# Mutating a minibinder against a PepSY-like protein

The target was a putative beta-lactamase-inhibitor-like, PepSY-like domain-containing protein from Sphingobacterium.

Target sequence: MNLKKIWIAMLIMLPYLATVRAADKPIPFSKLPQKAQQFFEAYFSHDDIVKISVDNPYFFGTEYEVVLKDGSKIEFASQGDWLEVKMKNKAVPLPVVPKNIMQYLKKSFPDTFVTSMKKKGLLYKVKISNALELEFSRQGKFLRFDD

Starting binder sequence: DEDVDFSALEAELLAMTQEERLADLPKMERRFGRSVRKLKRLQAESKRNGGKNAKEVRQMAVVVRIQAAQIRMLIRIIRQ

Predicted starting complex, target first:
């Protein structure tokens, strides 16, 4: 019986398994960064929270995710800045969307609303209620439609 | 629709090399082609359903017009 070899093999493999498994660990609200807590409380209700989780990929820092009862989700960076606000069948809270992005969308697509805002590098990725995806610069200037 | 501000995309394209612009053109053309095919599909559906999806047709027509204008802008920049 090689119980010591089994223990050693498990210890060697644990970092790989933990890395894969540590991508989605539940946490209480109080463990969110303070800035993320303030952002959430400004626009959302604690009563709607289904799950709060942390994704800690070793190389890119900690990210946090809040999942709501309706399937909406909010993601935060390690310091608490929002990374993504994705709503299910309703609008992203208006203050989250830069005013010049809203101005463009009201002019070009007046019968739509923003369902997702995402920060991606130097871009905002925006999804609207008709399923179109648009890219804007970080200054809120329209760039292109994305597929 | 014709008044869409392309200044940010124009700045991005002007910052590219000519080789990068020439590589970007077929990417824009493929996106445009997909949008045109989707518009044609929506127009055919509109005929079958008596115009129930007229809003979707108008919205895709805006996308197609904007993409065409952006391709024309890239071609003008390539020719400079």
């Amino acid at each position: 019986m090689n119980l010591k070899k089994i223990w050693i093999a498990m210890l060697i493999m644990l970092p790989y398994l933990a890395t894969v498994r540590a991508a989605d660990k539940p946490i209480p609200f109080s463990k969110l960064p303070q800035k993320a807590q303030q952002f959430f409380e400004a626009y959302f209700s604690h009563d709607d929270i289904v799950k709060i989780s942390v994704d800690n990929p070793y190389f890119f820092g900690t990210e946090y995710e809040v999942v709501l009862k309706d399937g909406s989700k909010i993601e935060f960076a390690s310091q608490g800045d929002w990374l993504e606000v994705k709503m299910k069948n309703k609008a992203v809270p208006l203050p989250v969307v830069p005013k010049n992005i809203m101005q463009y969308l009201k002019k070009s697509f007046p019968d739509t609303f923003v369902t997702s805002m995402k920060k991606k590098g130097l871009l905002y990725k925006v999804k609207i209620s008709n399923a179109l995806e648009l890219e804007f610069s970080r200054q809120g200037k329209f760039l292109r439609f994305d597929d | 629709d014709e008044d869409v501000d392309f200044s940010a995309l124009e700045a991005e394209l002007l910052a590219m090399t000519q080789e990068e612009r020439l590589a970007d053109l077929p990417k824009m053309e493929r996106r445009f082609g997909r949008s045109v095919r989707k518009l044609k599909r929506l127009q055919a559906e509109s005929k079958r359903n008596g115009g129930k999806n007229a809003k979707e047709v108008r919205q895709m027509a805006v996308v197609v017009r904007i993409q065409a204008a952006q391709i024309r802008m890239l071609i003008r920049i390539i020719r400079q």

Every structure and binding outcome here was a prediction drawn from a modeled interface, not a measurement.

## Design 1: p.Ile66Tyr

Ile66, in the binder's third helix, rested against target Phe142 and Phe145. Given p.Ile66Tyr, the variant was expected to fall far short of the starting binder in affinity. It could not be placed reliably on the target, perhaps because tyrosine was too bulky for the space beside those rings. The starting binder remained the current lead.

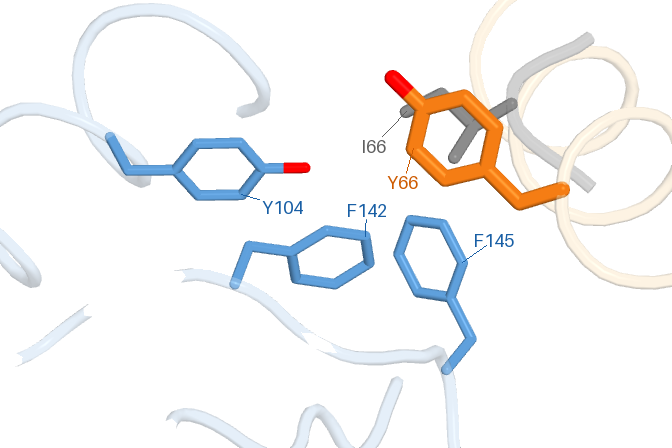
Binder p.Ile66Tyr with target Tyr104, Phe142 and Phe145, showing the old side chain in gray, the new one in orange and target residues in blue. The close-ups each come from a single predicted structure, whose polar contacts are dashed; some don't hold up in repeat predictions, and the text doesn't count them.

## Design 2: p.Gln59Leu

Gln59, in the same binder helix, lay against target Phe109 and Asn130 and hydrogen-bonded to the latter. The p.Gln59Leu variant probably bound far worse, according to the prediction. No dependable bound arrangement emerged. A leucine side chain cannot form hydrogen bonds, so target Asn130 may have needed a polar partner.

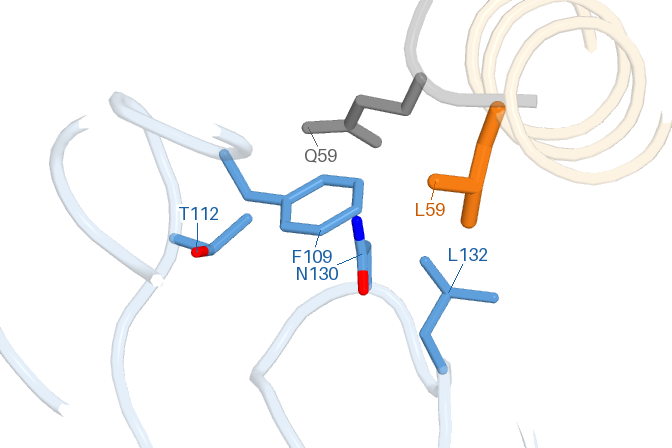
Binder p.Gln59Leu with target Phe109, Thr112, Asn130 and Leu132.

## Design 3: p.Asp3Gln + p.Val63Glu

Asp3, in the binder's opening loop, grazed target Lys107, while Val63 in helix 3 nestled against target Phe109, Leu132 and Phe145. The p.Asp3Gln + p.Val63Glu substitutions greatly reduced predicted affinity. The modeled complex was too uncertain to show new contacts. Burying a charge among hydrophobic residues is costly, which made Glu63 the likelier cause, but neither mutation was tested alone.

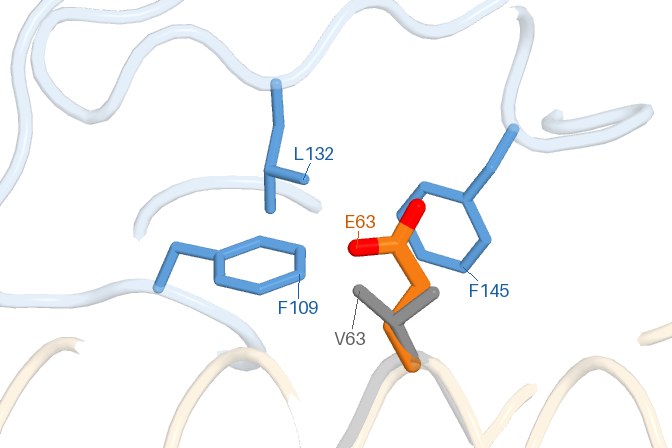
Binder p.Val63Glu, overlaid on the earlier design's pose, with target Phe109, Leu132 and Phe145.

## Design 4: p.Ile66Phe

Phenylalanine replaced binder Ile66, the helix 3 neighbor of target Phe142 and Phe145. The binder with p.Ile66Phe was predicted to bind far less avidly than the current lead. Its position on the target was unresolved. Since phenylalanine and tyrosine both fared badly, the trouble probably lay in the large, flat ring rather than in tyrosine's hydroxyl.

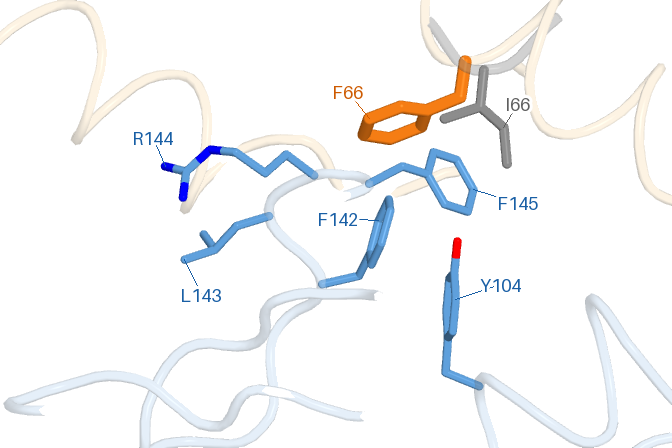
Binder p.Ile66Phe with target Tyr104, Phe142, Leu143, Arg144 and Phe145.

## Design 5: p.Asp5Ser + p.Val63Ser

Binder loop residue Asp5 formed a salt bridge with target Lys141, and binder Val63 sat against target Phe109, Leu132 and Phe145. The takeaway for p.Asp5Ser + p.Val63Ser was that predicted binding deteriorated sharply. No trustworthy complex resulted. Serine offers neither aspartate's charge nor valine's nonpolar surface, so either loss could have mattered, although both designs with a polar residue 63 had now suffered.

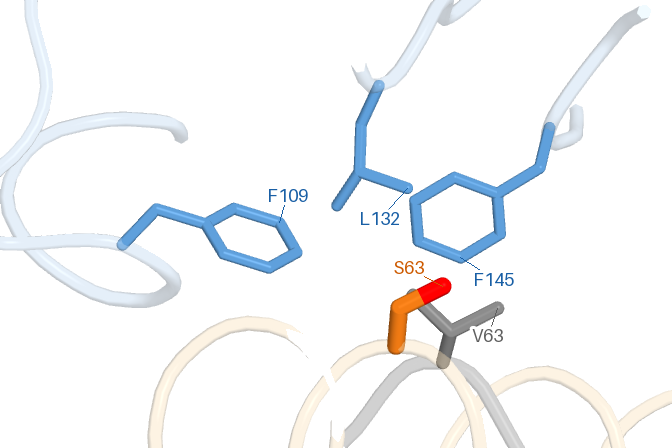
Binder p.Val63Ser with target Phe109, Leu132 and Phe145.

## Design 6: p.Ala8Pro

Ala8, in binder helix 1, leaned on target Lys141. Given p.Ala8Pro, the variant was expected to trail the current lead in binding by a wide margin. Pro8 still met Lys141, and binder Arg34 gained packing against target Asp147, but binder Val4 and Ile66 lost their packing against target Tyr104 and Phe142, respectively. Proline restricts the backbone and may have shifted the start of the helix enough to loosen these hydrophobic contacts.

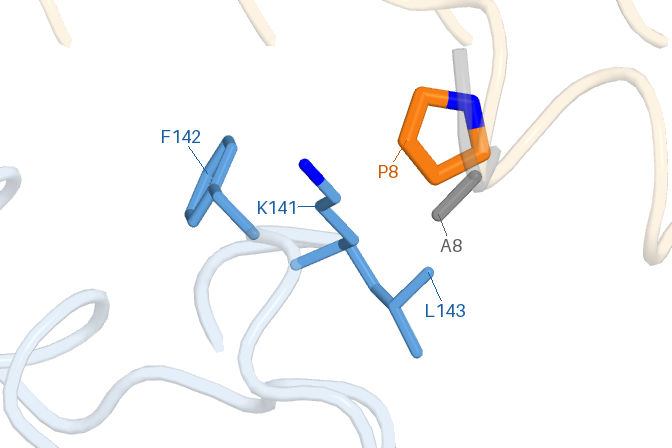
Binder p.Ala8Pro with target Lys141, Phe142 and Leu143.

## Design 7: p.Leu9Trp

Leu9, in binder helix 1, only brushed target Phe142, Leu143 and Arg144. The p.Leu9Trp variant was predicted to bind better, and it became the current lead. Tryptophan touched the same residues just as lightly, but binder Ala8 and Glu12 now settled against target Leu143. The benefit may therefore have been indirect, arising from a small adjustment in how the helix sat.

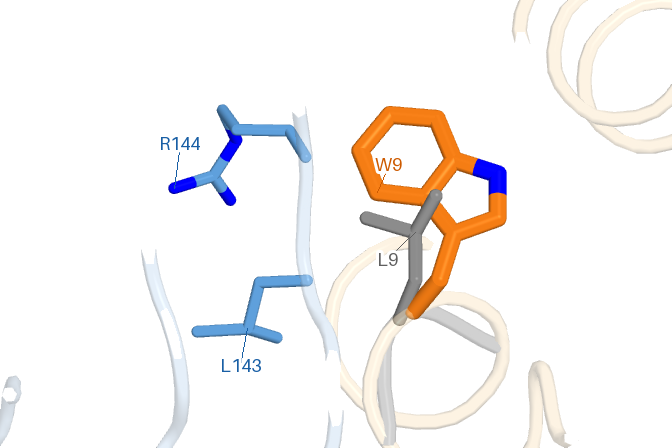
Binder p.Leu9Trp with target Leu143 and Arg144.

## Design 8: p.Glu12Lys

Glu12, in binder helix 1, lay against target Leu143 and formed a salt bridge with target Arg144. The p.Glu12Lys substitution reduced computed affinity relative to the current lead. Lys12 merely skimmed Leu143, binder Asp5 lost its bridge to target Lys141, and binder Ala8 came away from Leu143. Target Arg144 gained a bridge to binder Asp24 and packing from binder Trp9 and Gln70, but these apparently could not offset replacing its acidic partner with a positive charge.

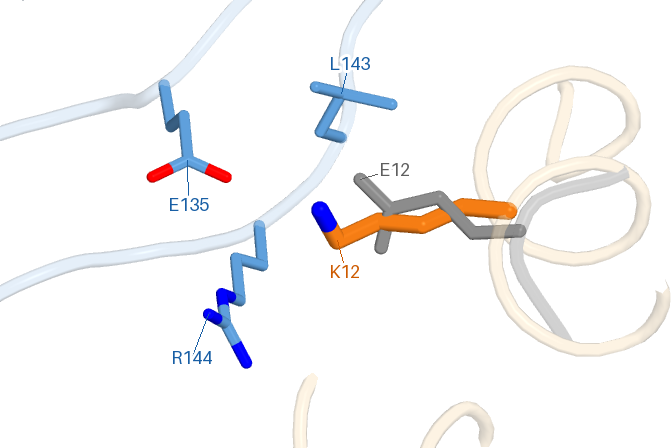
Binder p.Glu12Lys with target Glu135, Leu143 and Arg144.

## Design 9: p.Asp3Ala + p.Arg34Val

In the current lead, loop residue Asp3 rested on target Lys107, and Arg34 of helix 2 formed a salt bridge with target Asp147. The binder with p.Asp3Ala + p.Arg34Val was expected to bind less avidly. Ala3 hardly reached Lys107, and Val34 made no lasting contact with the target. Each mutation removed a charge complementary to its target neighbor, so either could have contributed.

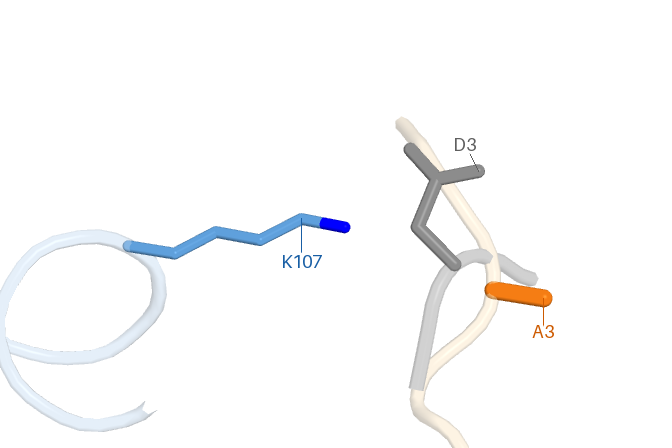
Binder p.Asp3Ala with target Lys107.

## Design 10: p.Glu12Asp

This mutation shortened binder Glu12, which contacted target Leu143 and paired with target Arg144. For p.Glu12Asp, the takeaway was weaker predicted binding than the current lead's. Asp12 kept the salt bridge but lost the packing against Leu143. Charge alone thus seemed insufficient, and glutamate's extra methylene probably let it serve both neighbors.

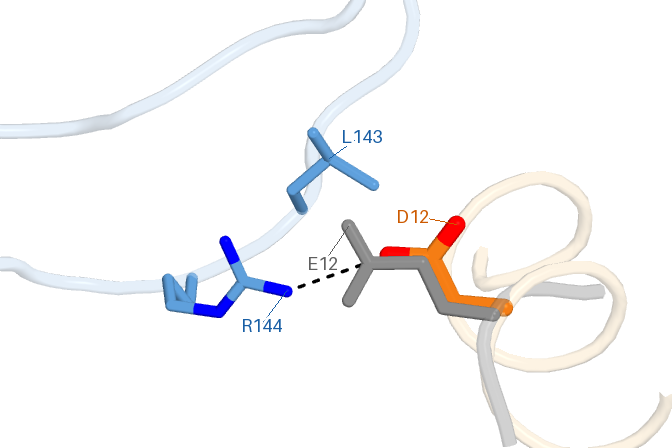
Binder p.Glu12Asp with target Leu143 and Arg144.

## Design 11: p.Ala8Leu

Binder Ala8 now fitted against both Lys141 and Leu143 of the target. Given p.Ala8Leu, the variant was expected to bind far more weakly than the current lead. It found no convincing placement on the target. Leucine is well suited to helices, so crowding was a more plausible explanation than a disturbed backbone.

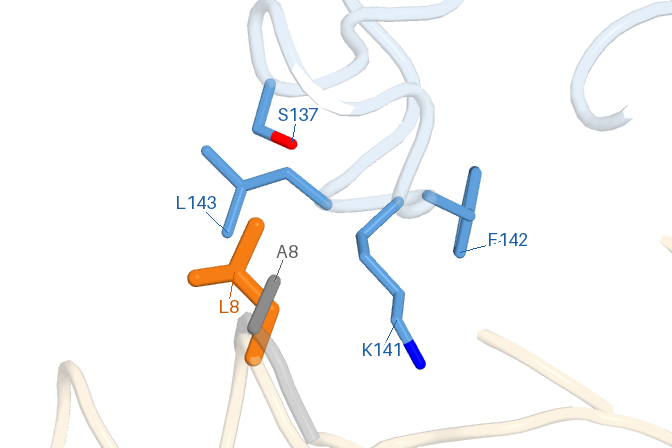
Binder p.Ala8Leu with target Ser137, Lys141, Phe142 and Leu143.

## Design 12: p.Gln59Asp

Binder Gln59 still contacted target Phe109 and Asn130, with a hydrogen bond to the asparagine. The p.Gln59Asp variant probably bound better, as modeled, and became the current lead with Trp9 retained. Asp59 preserved both the Phe109 contact and the hydrogen bond. Its carboxylate may have been a stronger acceptor than glutamine's amide, a reading consistent with the poor result for leucine.

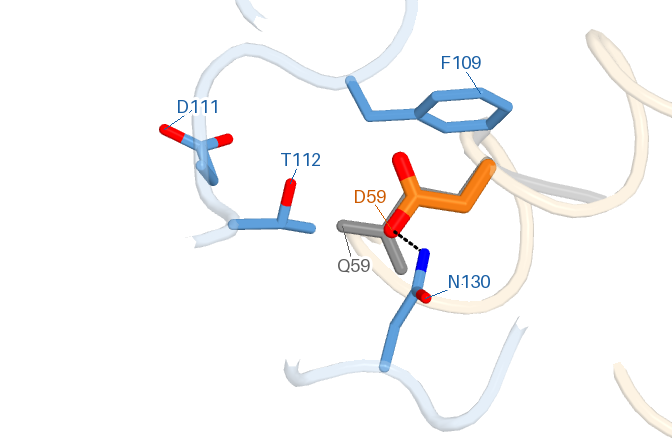
Binder p.Gln59Asp with target Phe109, Asp111, Thr112 and Asn130.

## Design 13: p.Gln67Asp

Gln67, in binder helix 3, made only glancing contact with target Phe145. The p.Gln67Asp substitution lowered predicted affinity relative to the current lead. Asp67 touched Phe145 just as faintly, while binder Arg31 lost its packing against target Asp147. Repulsion between the new carboxylate and Asp147 was a possible cause.

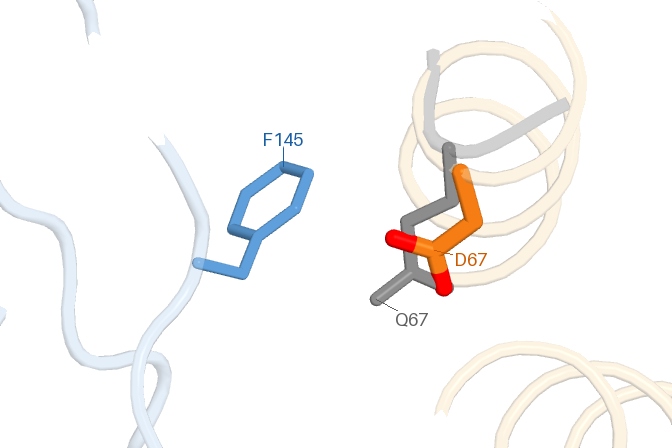
Binder p.Gln67Asp with target Phe145.

## Design 14: p.Gln70Val

Gln70, further along binder helix 3, hydrogen-bonded to the backbone of target Leu143. The binder with p.Gln70Val was expected to bind much less avidly than the current lead. Its bound orientation remained uncertain. Valine's short, nonpolar side chain could not supply that bond, which may have helped anchor the helix to the target's strand.

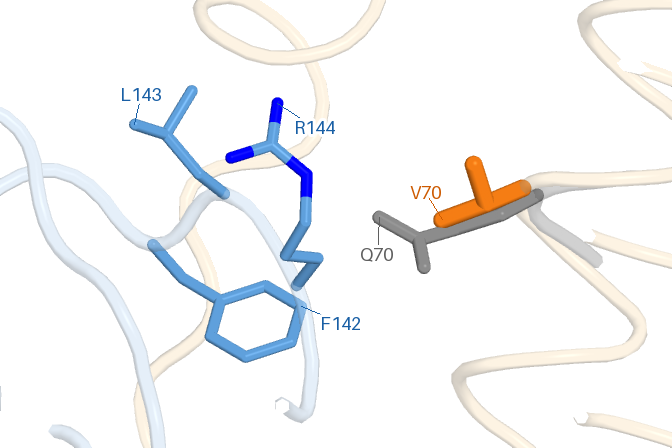
Binder p.Gln70Val, overlaid on the earlier design's pose, with target Phe142, Leu143 and Arg144.

## Design 15: p.Pro26Ala + p.Gln67Lys

Pro26, in binder helix 2, had no persistent contact with the target, and binder Gln67 only grazed target Phe145. The takeaway for p.Pro26Ala + p.Gln67Lys was that predicted binding improved, and both mutations joined Trp9 and Asp59 in the current lead.

Lys67 lay against Phe145 and formed a salt bridge with target Asp147. Binder Arg34 gave up its own bridge to Asp147, and binder Ala8 lost its packing against target Leu143. A favorable positive charge at 67 would fit the earlier loss with aspartate. However, Ala26, though still away from the target, might have steadied its helix, so neither mutation could take sole credit.

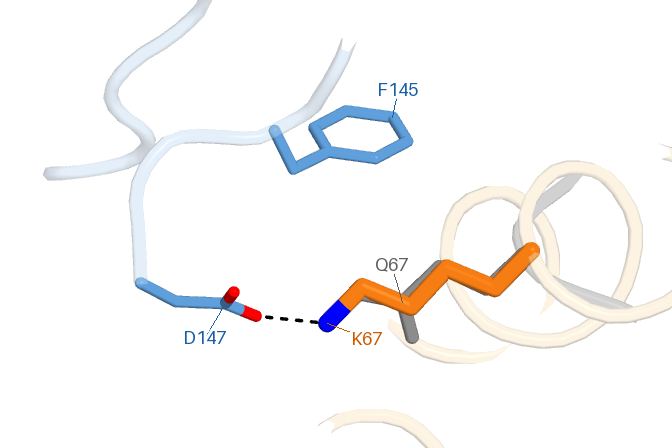
Binder p.Gln67Lys with target Phe145 and Asp147.

## Design 16: p.Trp9Leu

Binder Trp9, in light contact with target Phe142, Leu143 and Arg144, was returned to leucine. Given p.Trp9Leu, the variant was expected to roughly equal the current lead in binding, and Trp9 was kept. Leu9 rested against Leu143 while binder Glu12 lost that contact, and binder Asp24 gained a salt bridge to Arg144. These exchanges may have balanced out, suggesting that tryptophan's earlier advantage depended on the surrounding sequence.

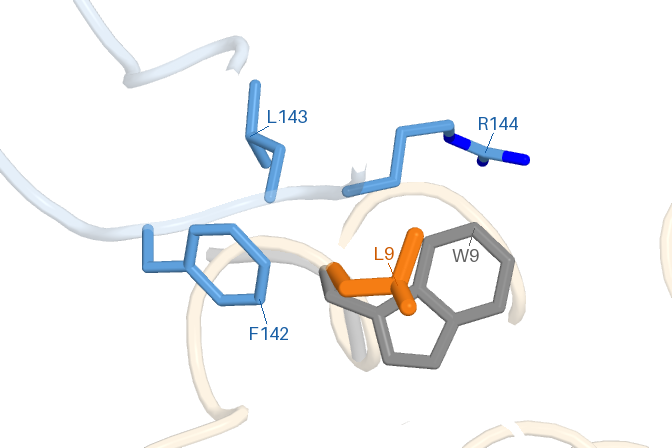
Binder p.Trp9Leu with target Phe142, Leu143 and Arg144.

## Design 17: p.Trp9Tyr

Tyrosine replaced binder Trp9 at the fringe of target Phe142, Leu143 and Arg144. The p.Trp9Tyr variant was predicted to bind about as well as the current lead, which stayed unchanged. Tyr9 brushed the same residues, and such loose contact probably left room for several large side chains.

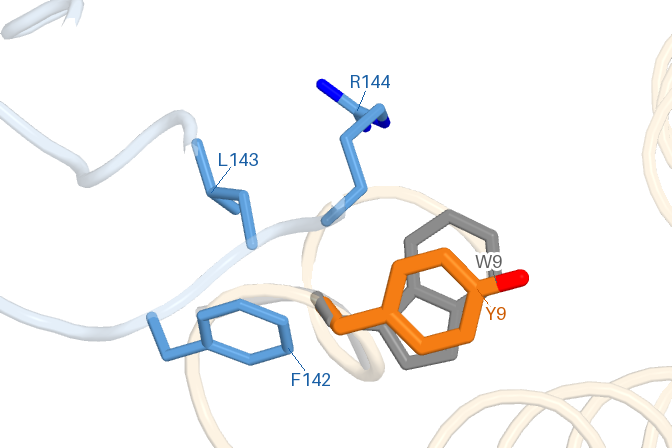
Binder p.Trp9Tyr with target Phe142, Leu143 and Arg144.

## What the target wanted from a binder

The best overall was design 15, carrying p.Leu9Trp + p.Pro26Ala + p.Gln59Asp + p.Gln67Lys. Its interface was modeled with confidence, and its predicted binding was far better than the starting binder's.

Final binder sequence: DEDVDFSAWEAELLAMTQEERLADLAKMERRFGRSVRKLKRLQAESKRNGGKNAKEVRDMAVVVRIKAAQIRMLIRIIRQ

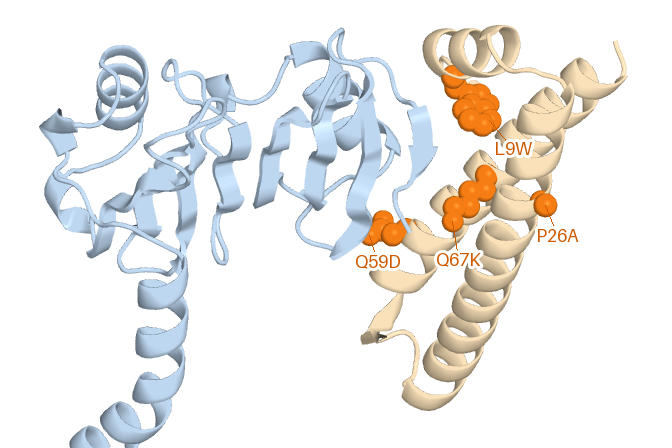
The whole final complex, with the target in pale blue, the binder in pale orange and side chains that differ from the start as orange spheres.

The predictions favored compact aliphatic side chains at the center of binder helix 3, where Val62, Val63 and Ile66 covered the target's hydrophobic patch of Phe109, Leu132, Phe142 and Phe145. Binder Val4 and Phe6 added packing at Phe142, although they, like Val62, were never varied.

Around that center, the predictions favored matched polar partners: binder Asp59 for target Asn130, binder Gln70 for the backbone of target Leu143, and binder Glu12 for both the charge of target Arg144 and the surface of Leu143. Salt bridges from binder Asp5 to target Lys141 and from binder Lys67 to target Asp147 also appeared useful, though the evidence came from paired mutations. Binder position 8 did best as alanine, whereas position 9 ultimately accepted tryptophan, leucine or tyrosine.

The binder changes that the predictions argued against were aromatic rings at 66, proline or bulk at 8, nonpolar side chains at 59 and 70, a shorter or positive residue at 12, an acid at 67 and, less certainly, polar residues at 63.